# A helical minibinder against a tRNA (guanine-N(7)-)-methyltransferase

The starting design was a 67-residue minibinder that laid two helices against the tRNA (guanine-N(7)-)-methyltransferase of a Verrucomicrobiota bacterium, modelled from a sequence that may represent a single domain. All structures and binding outcomes here were computed, and none was measured experimentally.

Target sequence: MLINRIGLTKDETQNDQVFLLSVPAGEDSLAHRRHVCSRVIPQSQFSLTNWLDPEKVFGRKAPLHVDLGCGDGSFLCALAQRLPDKNFLGIERLLSRIRSSARKAASLDNVRILQMESFYAVRYLLPAESVETFYLLFPDPWPKRRHHRRRIVTPDFLKSVHVALEYNGVIYIATDHLDYFRKIRKIAASTPGFAIDDVDLDLPQSRFWLIFEQKSATIYWLALRKVSDSEAYTKIAKFFEQLRE

Starting binder sequence: MSEARKKFLKKMLRKIGDSYTDDYNEEAAEVRASGDPGAAEELKLVRANYDSLQANIKKQIKEVEDA

Here is the predicted structure of the unmutated complex.
Amino acid sequence: MLINRIGLTKDETQNDQVFLLSVPAGEDSLAHRRHVCSRVIPQSQFSLTNWLDPEKVFGRKAPLHVDLGCGDGSFLCALAQRLPDKNFLGIERLLSRIRSSARKAASLDNVRILQMESFYAVRYLLPAESVETFYLLFPDPWPKRRHHRRRIVTPDFLKSVHVALEYNGVIYIATDHLDYFRKIRKIAASTPGFAIDDVDLDLPQSRFWLIFEQKSATIYWLALRKVSDSEAYTKIAKFFEQLRE
Amino acid sequence: MSEARKKFLKKMLRKIGDSYTDDYNEEAAEVRASGDPGAAEELKLVRANYDSLQANIKKQIKEVEDA
Repeated sequence: MLINRIGLTKDETQNDQVFLLSVPAGEDSLAHRRHVCSRVIPQSQFSLTNWLDPEKVFGRKAPLHVDLGCGDGSFLCALAQRLPDKNFLGIERLLSRIRSSARKAASLDNVRILQMESFYAVRYLLPAESVETFYLLFPDPWPKRRHHRRRIVTPDFLKSVHVALEYNGVIYIATDHLDYFRKIRKIAASTPGFAIDDVDLDLPQSRFWLIFEQKSATIYWLALRKVSDSEAYTKIAKFFEQLRE
Repeated sequence: MSEARKKFLKKMLRKIGDSYTDDYNEEAAEVRASGDPGAAEELKLVRANYDSLQANIKKQIKEVEDA
């Protein structure tokens, strides 16, 4: 069996191997690098006709928590350490952030990282009623008016979140941008099937504490709990089920 | 699957592919600005990662066409 310069076999260098090749070989053992790479879901494992199966992805059945835009993984991994009986999926777009979060997650069997745009993952890749909790922390506010169409929180986003949430599941949204928060509240009020949840959540210090210190700013919280079925919103989900047949 | 549904889904997949192009450009610009001695090699790895994402999108478009 041939092993390349970074210690990977030919099989490990196939279509999904690009991430493996990106992980520095430096001081890390081959076994450690394989743990880091195993935290990242291969692009070959999902599509519009083969969406993610959390039990298959994690190798166990447990309540699923999803961090939309997990950044370097500090929040994601801190929560996963505190709640070892839950599964944690981080979604992030940028390779550099994927590498950082995967390294933090190397010792955590209950963490997986997906390189994907967050709305696409929620709408098209996560099964209906599969998510106990979503976290959307400090989404990009796109402050220039011409960029507001790039904001992730829209009616279609919240409807997609509603479909993906289990009954009584929650999405937590936090921002320090007041104008965006006001828009988010407006969109939430016009999206039936959610109740505002006033439950306090003790979140890991590393993500929120760093942001509190840096900004000295007020943080605006919204927690939306799913309190109805998603029948009105499931036409999109039925469309994708037909694609699988 | 109807031709209208096929067109809609392919449009959505192309939009995601466009977002991968934007993400590549952002990360490549960061690597170029870093001044690191290994920047040329890093750019190749960044490109290869995003090319893999684009290949997955093309595969999905073909699955839609063949459905």

In helix 1 of the binder, F8, L9, M12, L13 and I16 covered a largely hydrophobic patch formed by target L48, Y120, Y124, F239 and L243. Further along, binder D23, E26 and E27 met target residues R93 to S96, where a loop runs into a helix. From helix 2, binder N49 and L53 reached target Q115, and binder Q60 lay against target S47 and L48.

Each trial mutated the binder and was compared with the parent sequence, the best design up to that point.

## Trial 1. I16E/L53N

I16E/L53N was predicted to be advantageous. In helix 1, isoleucine 16 had simply rested against target Y120; glutamate kept that contact, added a hydrogen bond to the same tyrosine and reached target M116. In helix 2, leucine 53 had leaned on target Q43 and Q115, whereas asparagine hydrogen-bonded to Q115. Binder E26 lost its contact with target L94, and binder Y50 its bond to the backbone of target R93.

Both mutations gave a polar target side chain a polar partner, which may explain the gain, although neither was tested alone. The double mutant became the parent sequence.

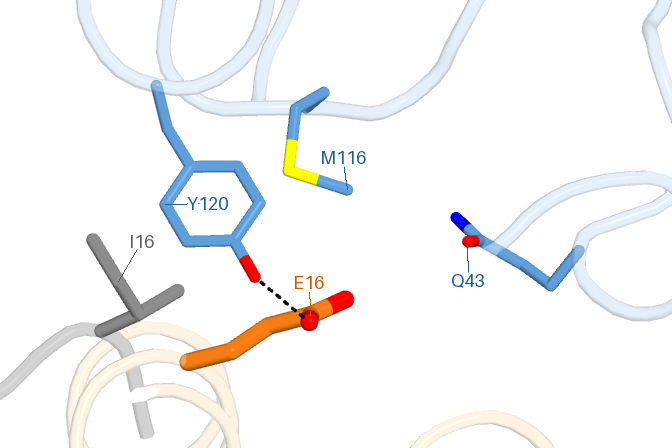
I16E beside target Q43, M116 and Y120, with the old side chain in gray, the new one in orange and target residues in blue. The close-ups each come from a single predicted structure, whose polar contacts are dashed; some don't hold up in repeat predictions, and the text doesn't count them.

## Trial 2. Q60L

Q60L was predicted to be highly damaging. The glutamine, late in helix 2, had only grazed target F46, S47 and L48, and with leucine there the binder could not be placed reliably. Such light contacts do not account for so large an effect. Q60 was retained.

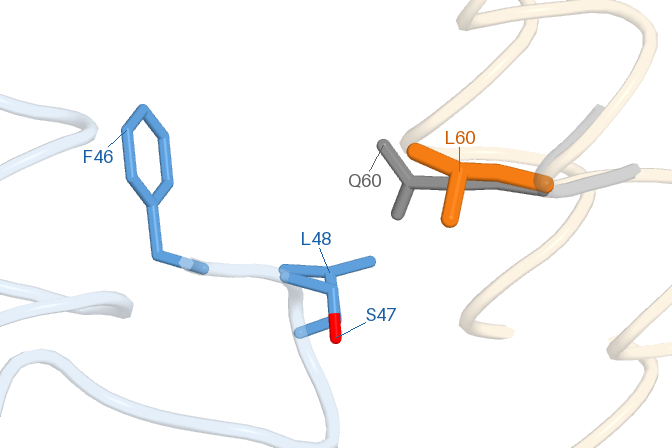
Q60L near target F46, S47 and L48, with the variant laid onto the earlier design's pose.

## Trial 3. E26V

The E26V variant was predicted to bind much more weakly. In helix 1, the glutamate had formed a salt bridge with target R93, while valine made no lasting contact with the target. The binder also shifted, and its F8 left target F240. A short, uncharged side chain cannot pair with arginine, which probably contributed to the loss. The parent sequence stood.

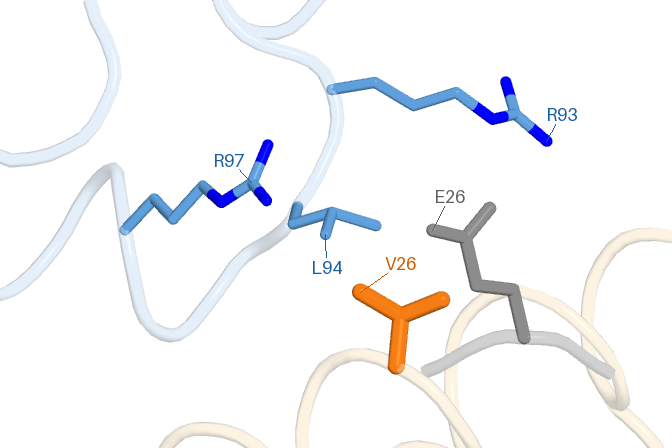
E26V with target R93, L94 and R97.

## Trial 4. L9Y/E27R

Together, L9Y and E27R in helix 1 were predicted to be strongly deleterious, and the model found no dependable binding position. Leucine 9 had fitted against target L48 and T49. Glutamate 27 had lain along target L94 and L95, hydrogen-bonding to the backbone of L95 and S96 and to the S96 side chain. Arginine cannot accept those bonds, and tyrosine may have been too bulky, so either mutation could have been responsible. Neither was kept.

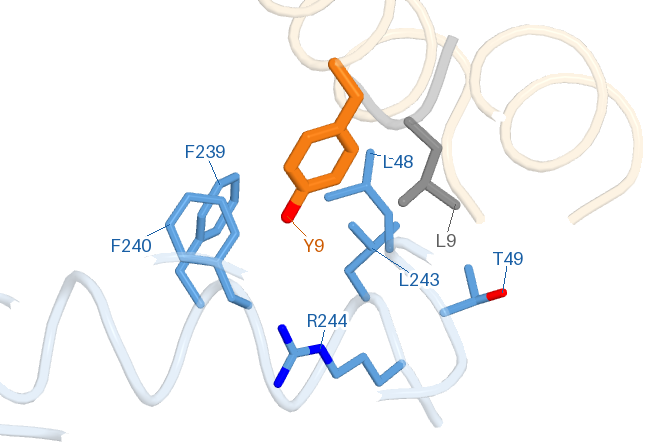
L9Y among target L48, T49, F239, F240, L243 and R244.

## Trial 5. M12E

M12E was predicted to be very harmful. The helix 1 methionine had bridged target L48 and Y124. Glutamate stayed against Y124 and hydrogen-bonded to it but no longer reached L48, and binder N56 parted from target Q43. The new bond apparently did not make up for placing a charge in a hydrophobic patch, and methionine remained.

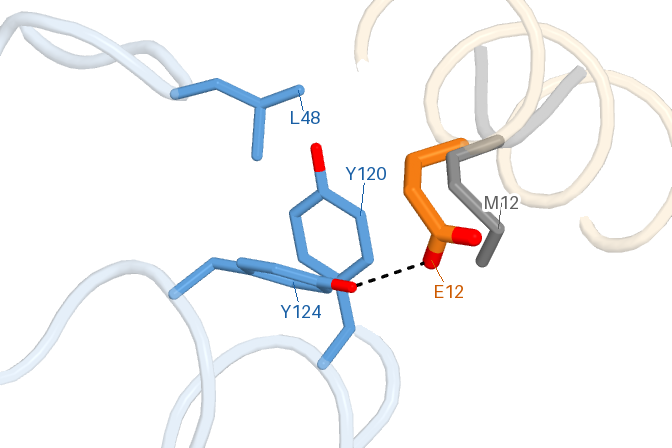
M12E with target L48, Y120 and Y124.

## Trial 6. N49D

Although it hardly altered side-chain shape, N49D was predicted to be severely damaging. In helix 2, the asparagine had touched target F19 and L95 and hydrogen-bonded to target Q115; the aspartate variant had no reliable placement. Aspartate lacks the amide's hydrogen-bond donor and brings a negative charge into the vicinity of target E12 and D16, either of which might explain the result. The mutation was discarded.

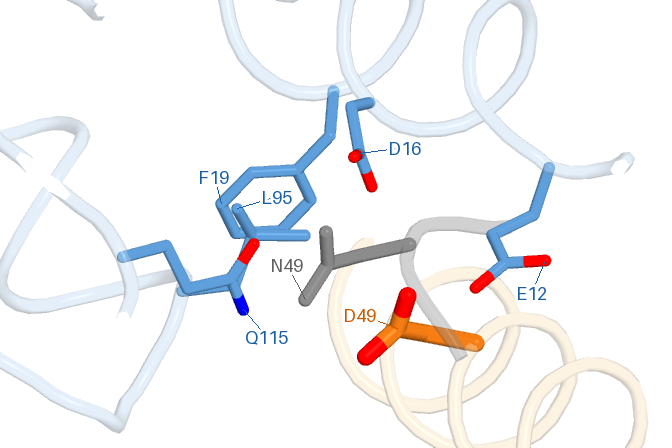
N49D with target E12, D16, F19, L95 and Q115.

## Trial 7. R5E/E16Y

With R5E/E16Y, both in helix 1, the binder was predicted to bind far more weakly. Arginine 5 had rested on target L243 and hydrogen-bonded to its backbone, whereas glutamate lay against target F239. Tyrosine 16 still touched target M116 and Y120 but lacked the glutamate's bond to Y120. Binder E26 and A48 gained contacts with target L94 and V18, respectively. The lost hydrogen bonds are a plausible cause, though their contributions could not be separated. The parent sequence was unchanged.

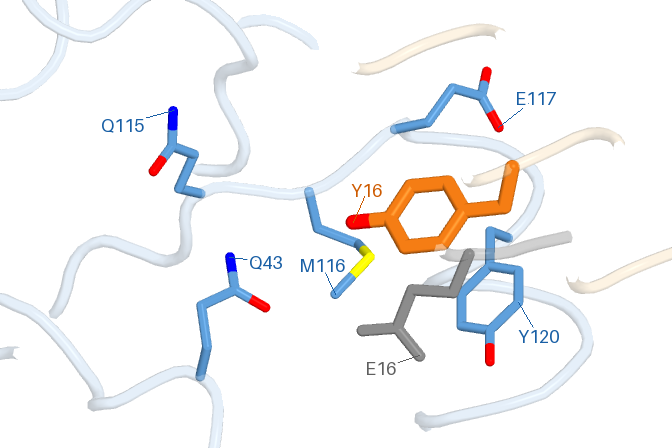
E16Y with target Q43, Q115, M116, E117 and Y120.

## Trial 8. L45I/N49E

The helix 2 pair L45I/N49E was predicted to be markedly deleterious. Leucine 45 had contacted target F19 and S22, and asparagine 49 had bonded to target Q115 beside F19 and L95. The variant could not be positioned with confidence. Its resemblance to N49D suggested that an acid at position 49 is poorly suited, although the isoleucine may also have played a part. Both mutations were dropped.

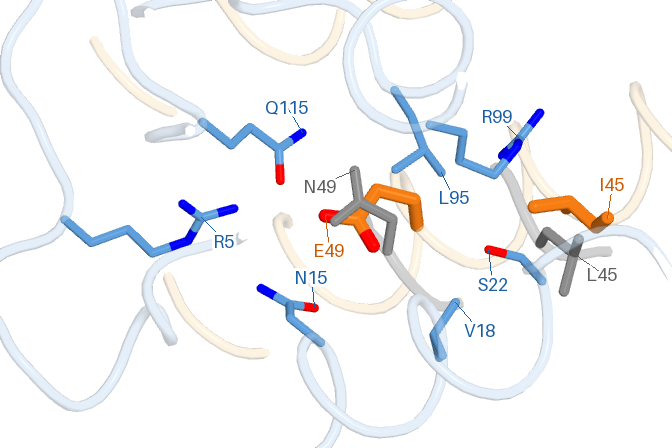
L45I and N49E with target V18, S22, L95, R99 and Q115.

## Trial 9. R5D/Y20L

R5D/Y20L was predicted to be very harmful and left the binding position uncertain. Both helix 1 residues had made hydrogen bonds, arginine 5 to the backbone of target L243 and tyrosine 20 to target Q43. Aspartate cannot donate a bond to a backbone carbonyl, and leucine has no hydroxyl, so either loss may have mattered. The pair was not carried forward.

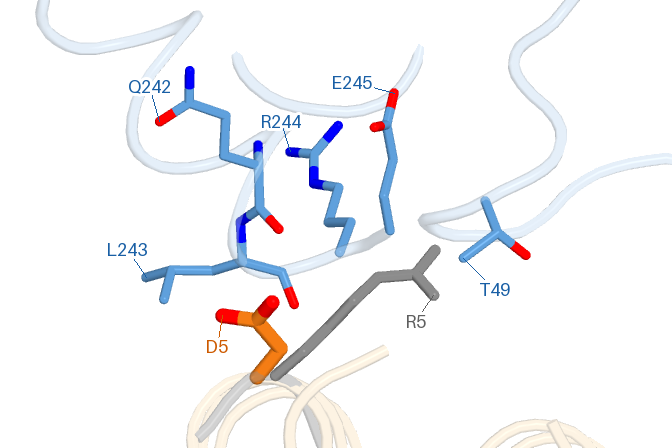
R5D near target T49, Q242, L243, R244 and E245, with the variant laid onto the earlier design's pose.

## Trial 10. M12I/A48W

M12I/A48W was predicted to be damaging, though less so than M12E. In helix 1, isoleucine 12 preserved the methionine's contacts with target L48 and Y124 and added Y120, but binder E16 lost target M116. In helix 2, alanine 48 had just brushed target F19, and tryptophan found no consistent partner. Keeping position 12 aliphatic may have limited the harm, but the contacts did not show which mutation caused it. Neither was adopted.

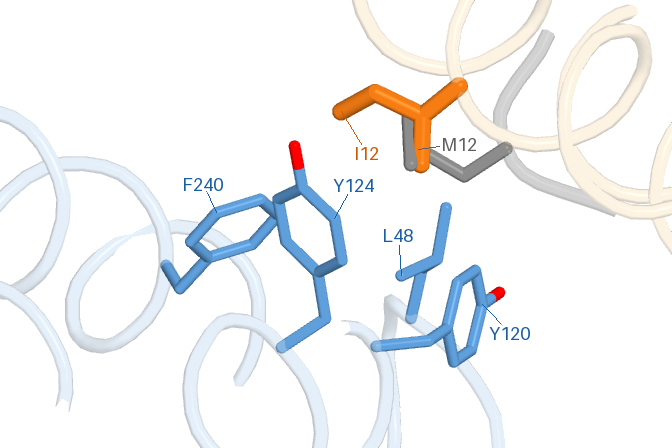
M12I with target L48, Y120, Y124 and F240.

## Trial 11. D23S

D23S was predicted to be beneficial. The helix 1 aspartate had lain against target R93 and L94 and formed a salt bridge with R93; serine made only a hydrogen bond to that arginine. Elsewhere, the backbone of binder M12 gained a hydrogen bond to target Y120. Because binder E26 also paired with R93, the acid at position 23 may have been redundant, and a smaller neutral residue may have let the helix settle better. This variant became the parent sequence.

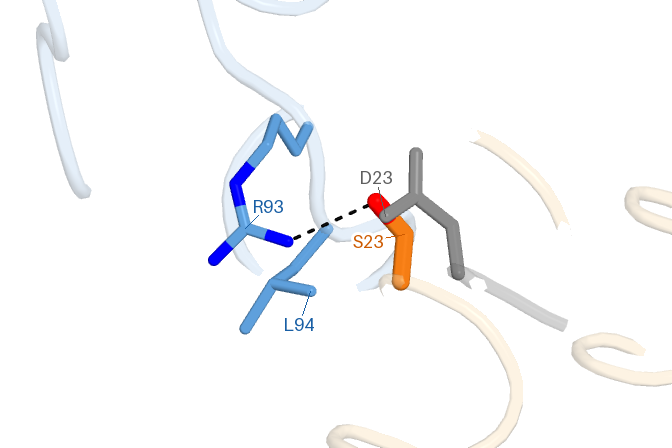
D23S with target R93 and L94.

## Trial 12. Q60L

On the new parent sequence, Q60L was again predicted to be highly deleterious. The glutamine had made only glancing contact with target S47 and L48, whereas leucine sat against target Y124 with the binder in a different orientation. A hydrophobic residue at this edge of helix 2 may encourage competing arrangements, which would also fit the uncertain placement in trial 2. Glutamine stayed.

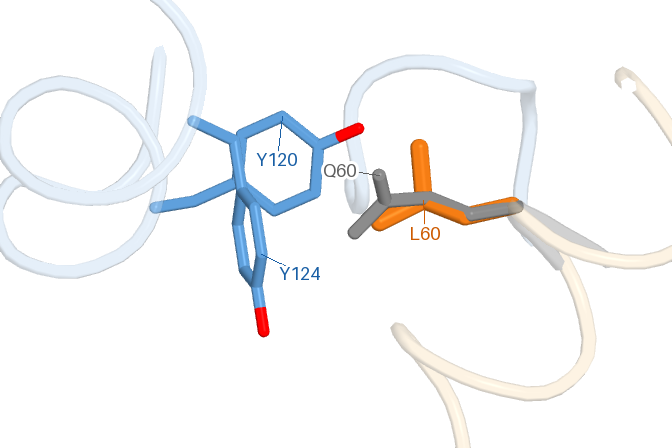
Q60L near target Y120 and Y124, with the old binder laid onto the new pose.

## Trial 13. E27A

E27A was predicted to be severely harmful. Truncation removed the carboxylate that had bonded to target S96 and the backbone of L95 and S96, along with the stalk that lay against L94 and L95. No trustworthy complex emerged. Backbone NH groups at the start of a helix suit a negatively charged acceptor, and this single mutation suggested that E27 anchored the binder there. It was rejected.

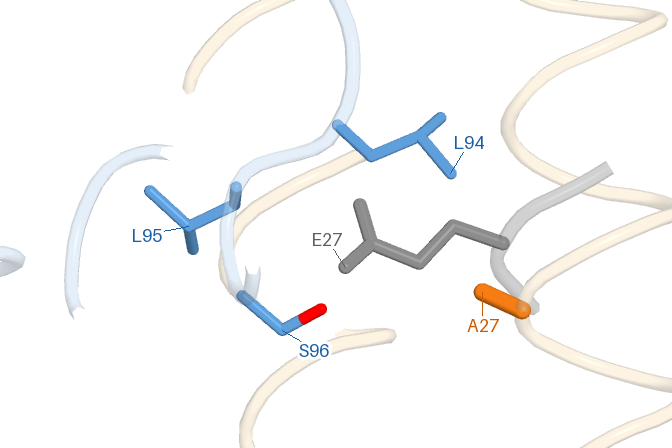
E27A near target L94, L95 and S96, with the variant laid onto the earlier design's pose.

## Trial 14. M12F/L45V

The M12F/L45V variant was predicted to bind much more weakly. In helix 1, phenylalanine 12 kept target Y124 but lost L48 and the backbone bond to Y120. In helix 2, valine 45 skimmed target L95 and R99 as leucine had, and also S22. Binder E16 lost target M116 and its bond to Y120, and came close to the like-charged target E117. Binder R5 and L9 gained target F239, while L9 left T49.

The rigid ring may have unseated helix 1, although a contribution from valine could not be excluded. The parent sequence was kept.

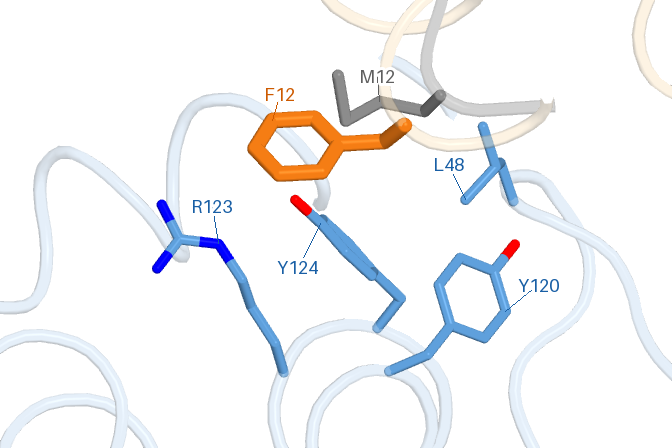
M12F with target L48, Y120, R123 and Y124.

## Trial 15. E27A/N56L

E27A/N56L was predicted to be strongly damaging, with no well-defined placement of the binder. Alanine again removed the glutamate's bonds to target L95 and S96, while leucine replaced a helix 2 asparagine that had rested on target Q43. Since E27A alone had a similar effect, little could be learned about N56L. Neither was retained.

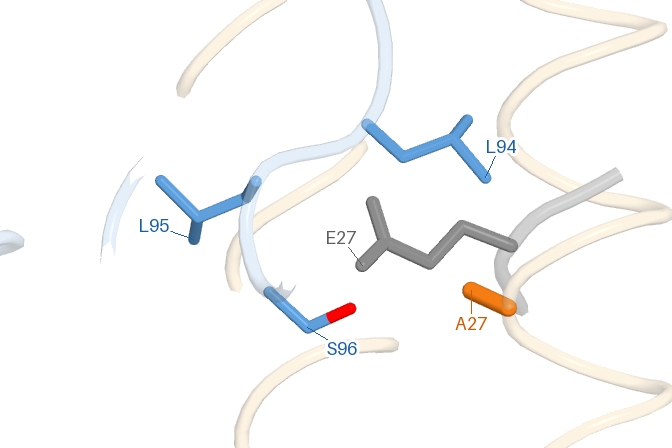
E27A near target L94, L95 and S96, with the variant laid onto the earlier design's pose.

## Trial 16. E26N

E26N was predicted to be very deleterious. The glutamate had formed a salt bridge with target R93 and touched L94, whereas asparagine engaged nothing consistently. Binder M12 and E16 lost their bonds to target Y120, and binder Q60 gained a contact with target S47. Taken with E26V, this suggested that position 26 needed glutamate's charge, its reach or both, and that polarity alone was insufficient. E26 remained.

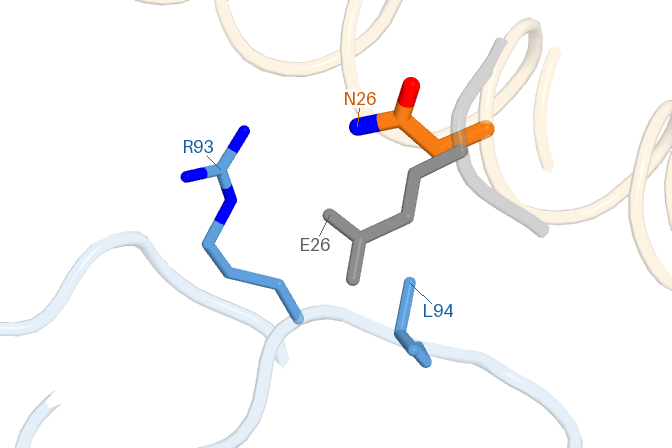
E26N with target R93 and L94.

## Trial 17. E27P/A48R

E27P/A48R was predicted to be highly harmful, and the binder's position was unresolved. Proline removed the glutamate's bonds to target L95 and S96 and may also have distorted helix 1. Alanine 48 in helix 2 had had no regular target partner, and the effect of arginine there was not isolated. Loss of the carboxylate, common to every mutation at position 27, was the simplest explanation. The parent sequence stood.

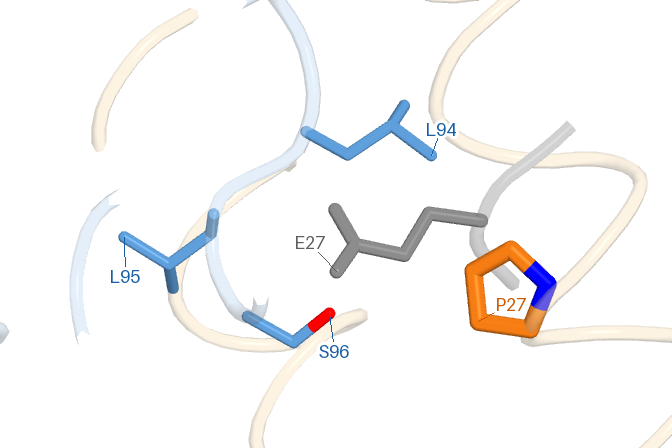
E27P near target L94, L95 and S96, with the variant laid onto the earlier design's pose.

## Final design and target preferences

The best design, I16E/D23S/L53N, combined the mutations of trials 1 and 11. It was predicted to bind much more tightly than the starting design, and its interface was modelled with confidence.

Final binder sequence: MSEARKKFLKKMLRKEGDSYTDSYNEEAAEVRASGDPGAAEELKLVRANYDSNQANIKKQIKEVEDA

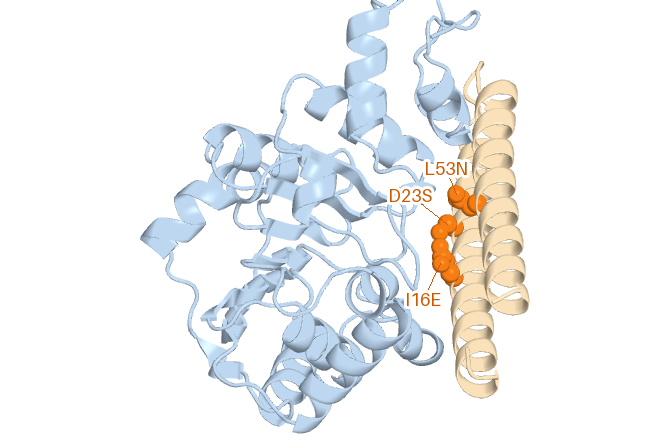
The whole final complex, with the target in pale blue, the binder in pale orange and side chains that differ from the start as orange spheres.

The predictions favored hydrophobic cover for target L48, Y124, F239 and L243, supplied by binder F8, L9, M12 and L13, with flexible methionine preferred at position 12. At target R93 to S96 they favored glutamates at binder positions 26 and 27, the former for a salt bridge and the latter to accept hydrogen bonds, with a small neutral serine at 23. Target Q115 was best served by asparagines at binder positions 49 and 53, and target Y120 by glutamate at 16, although the gains at 16 and 53 were seen only together.

The predictions disfavored removing either acid at binder position 26 or 27, adding one at 12 or 49, and placing leucine at 60. More tentatively, since these came only in paired mutations, they also argued against acids at position 5 and aromatic residues at 9, 12 and 16.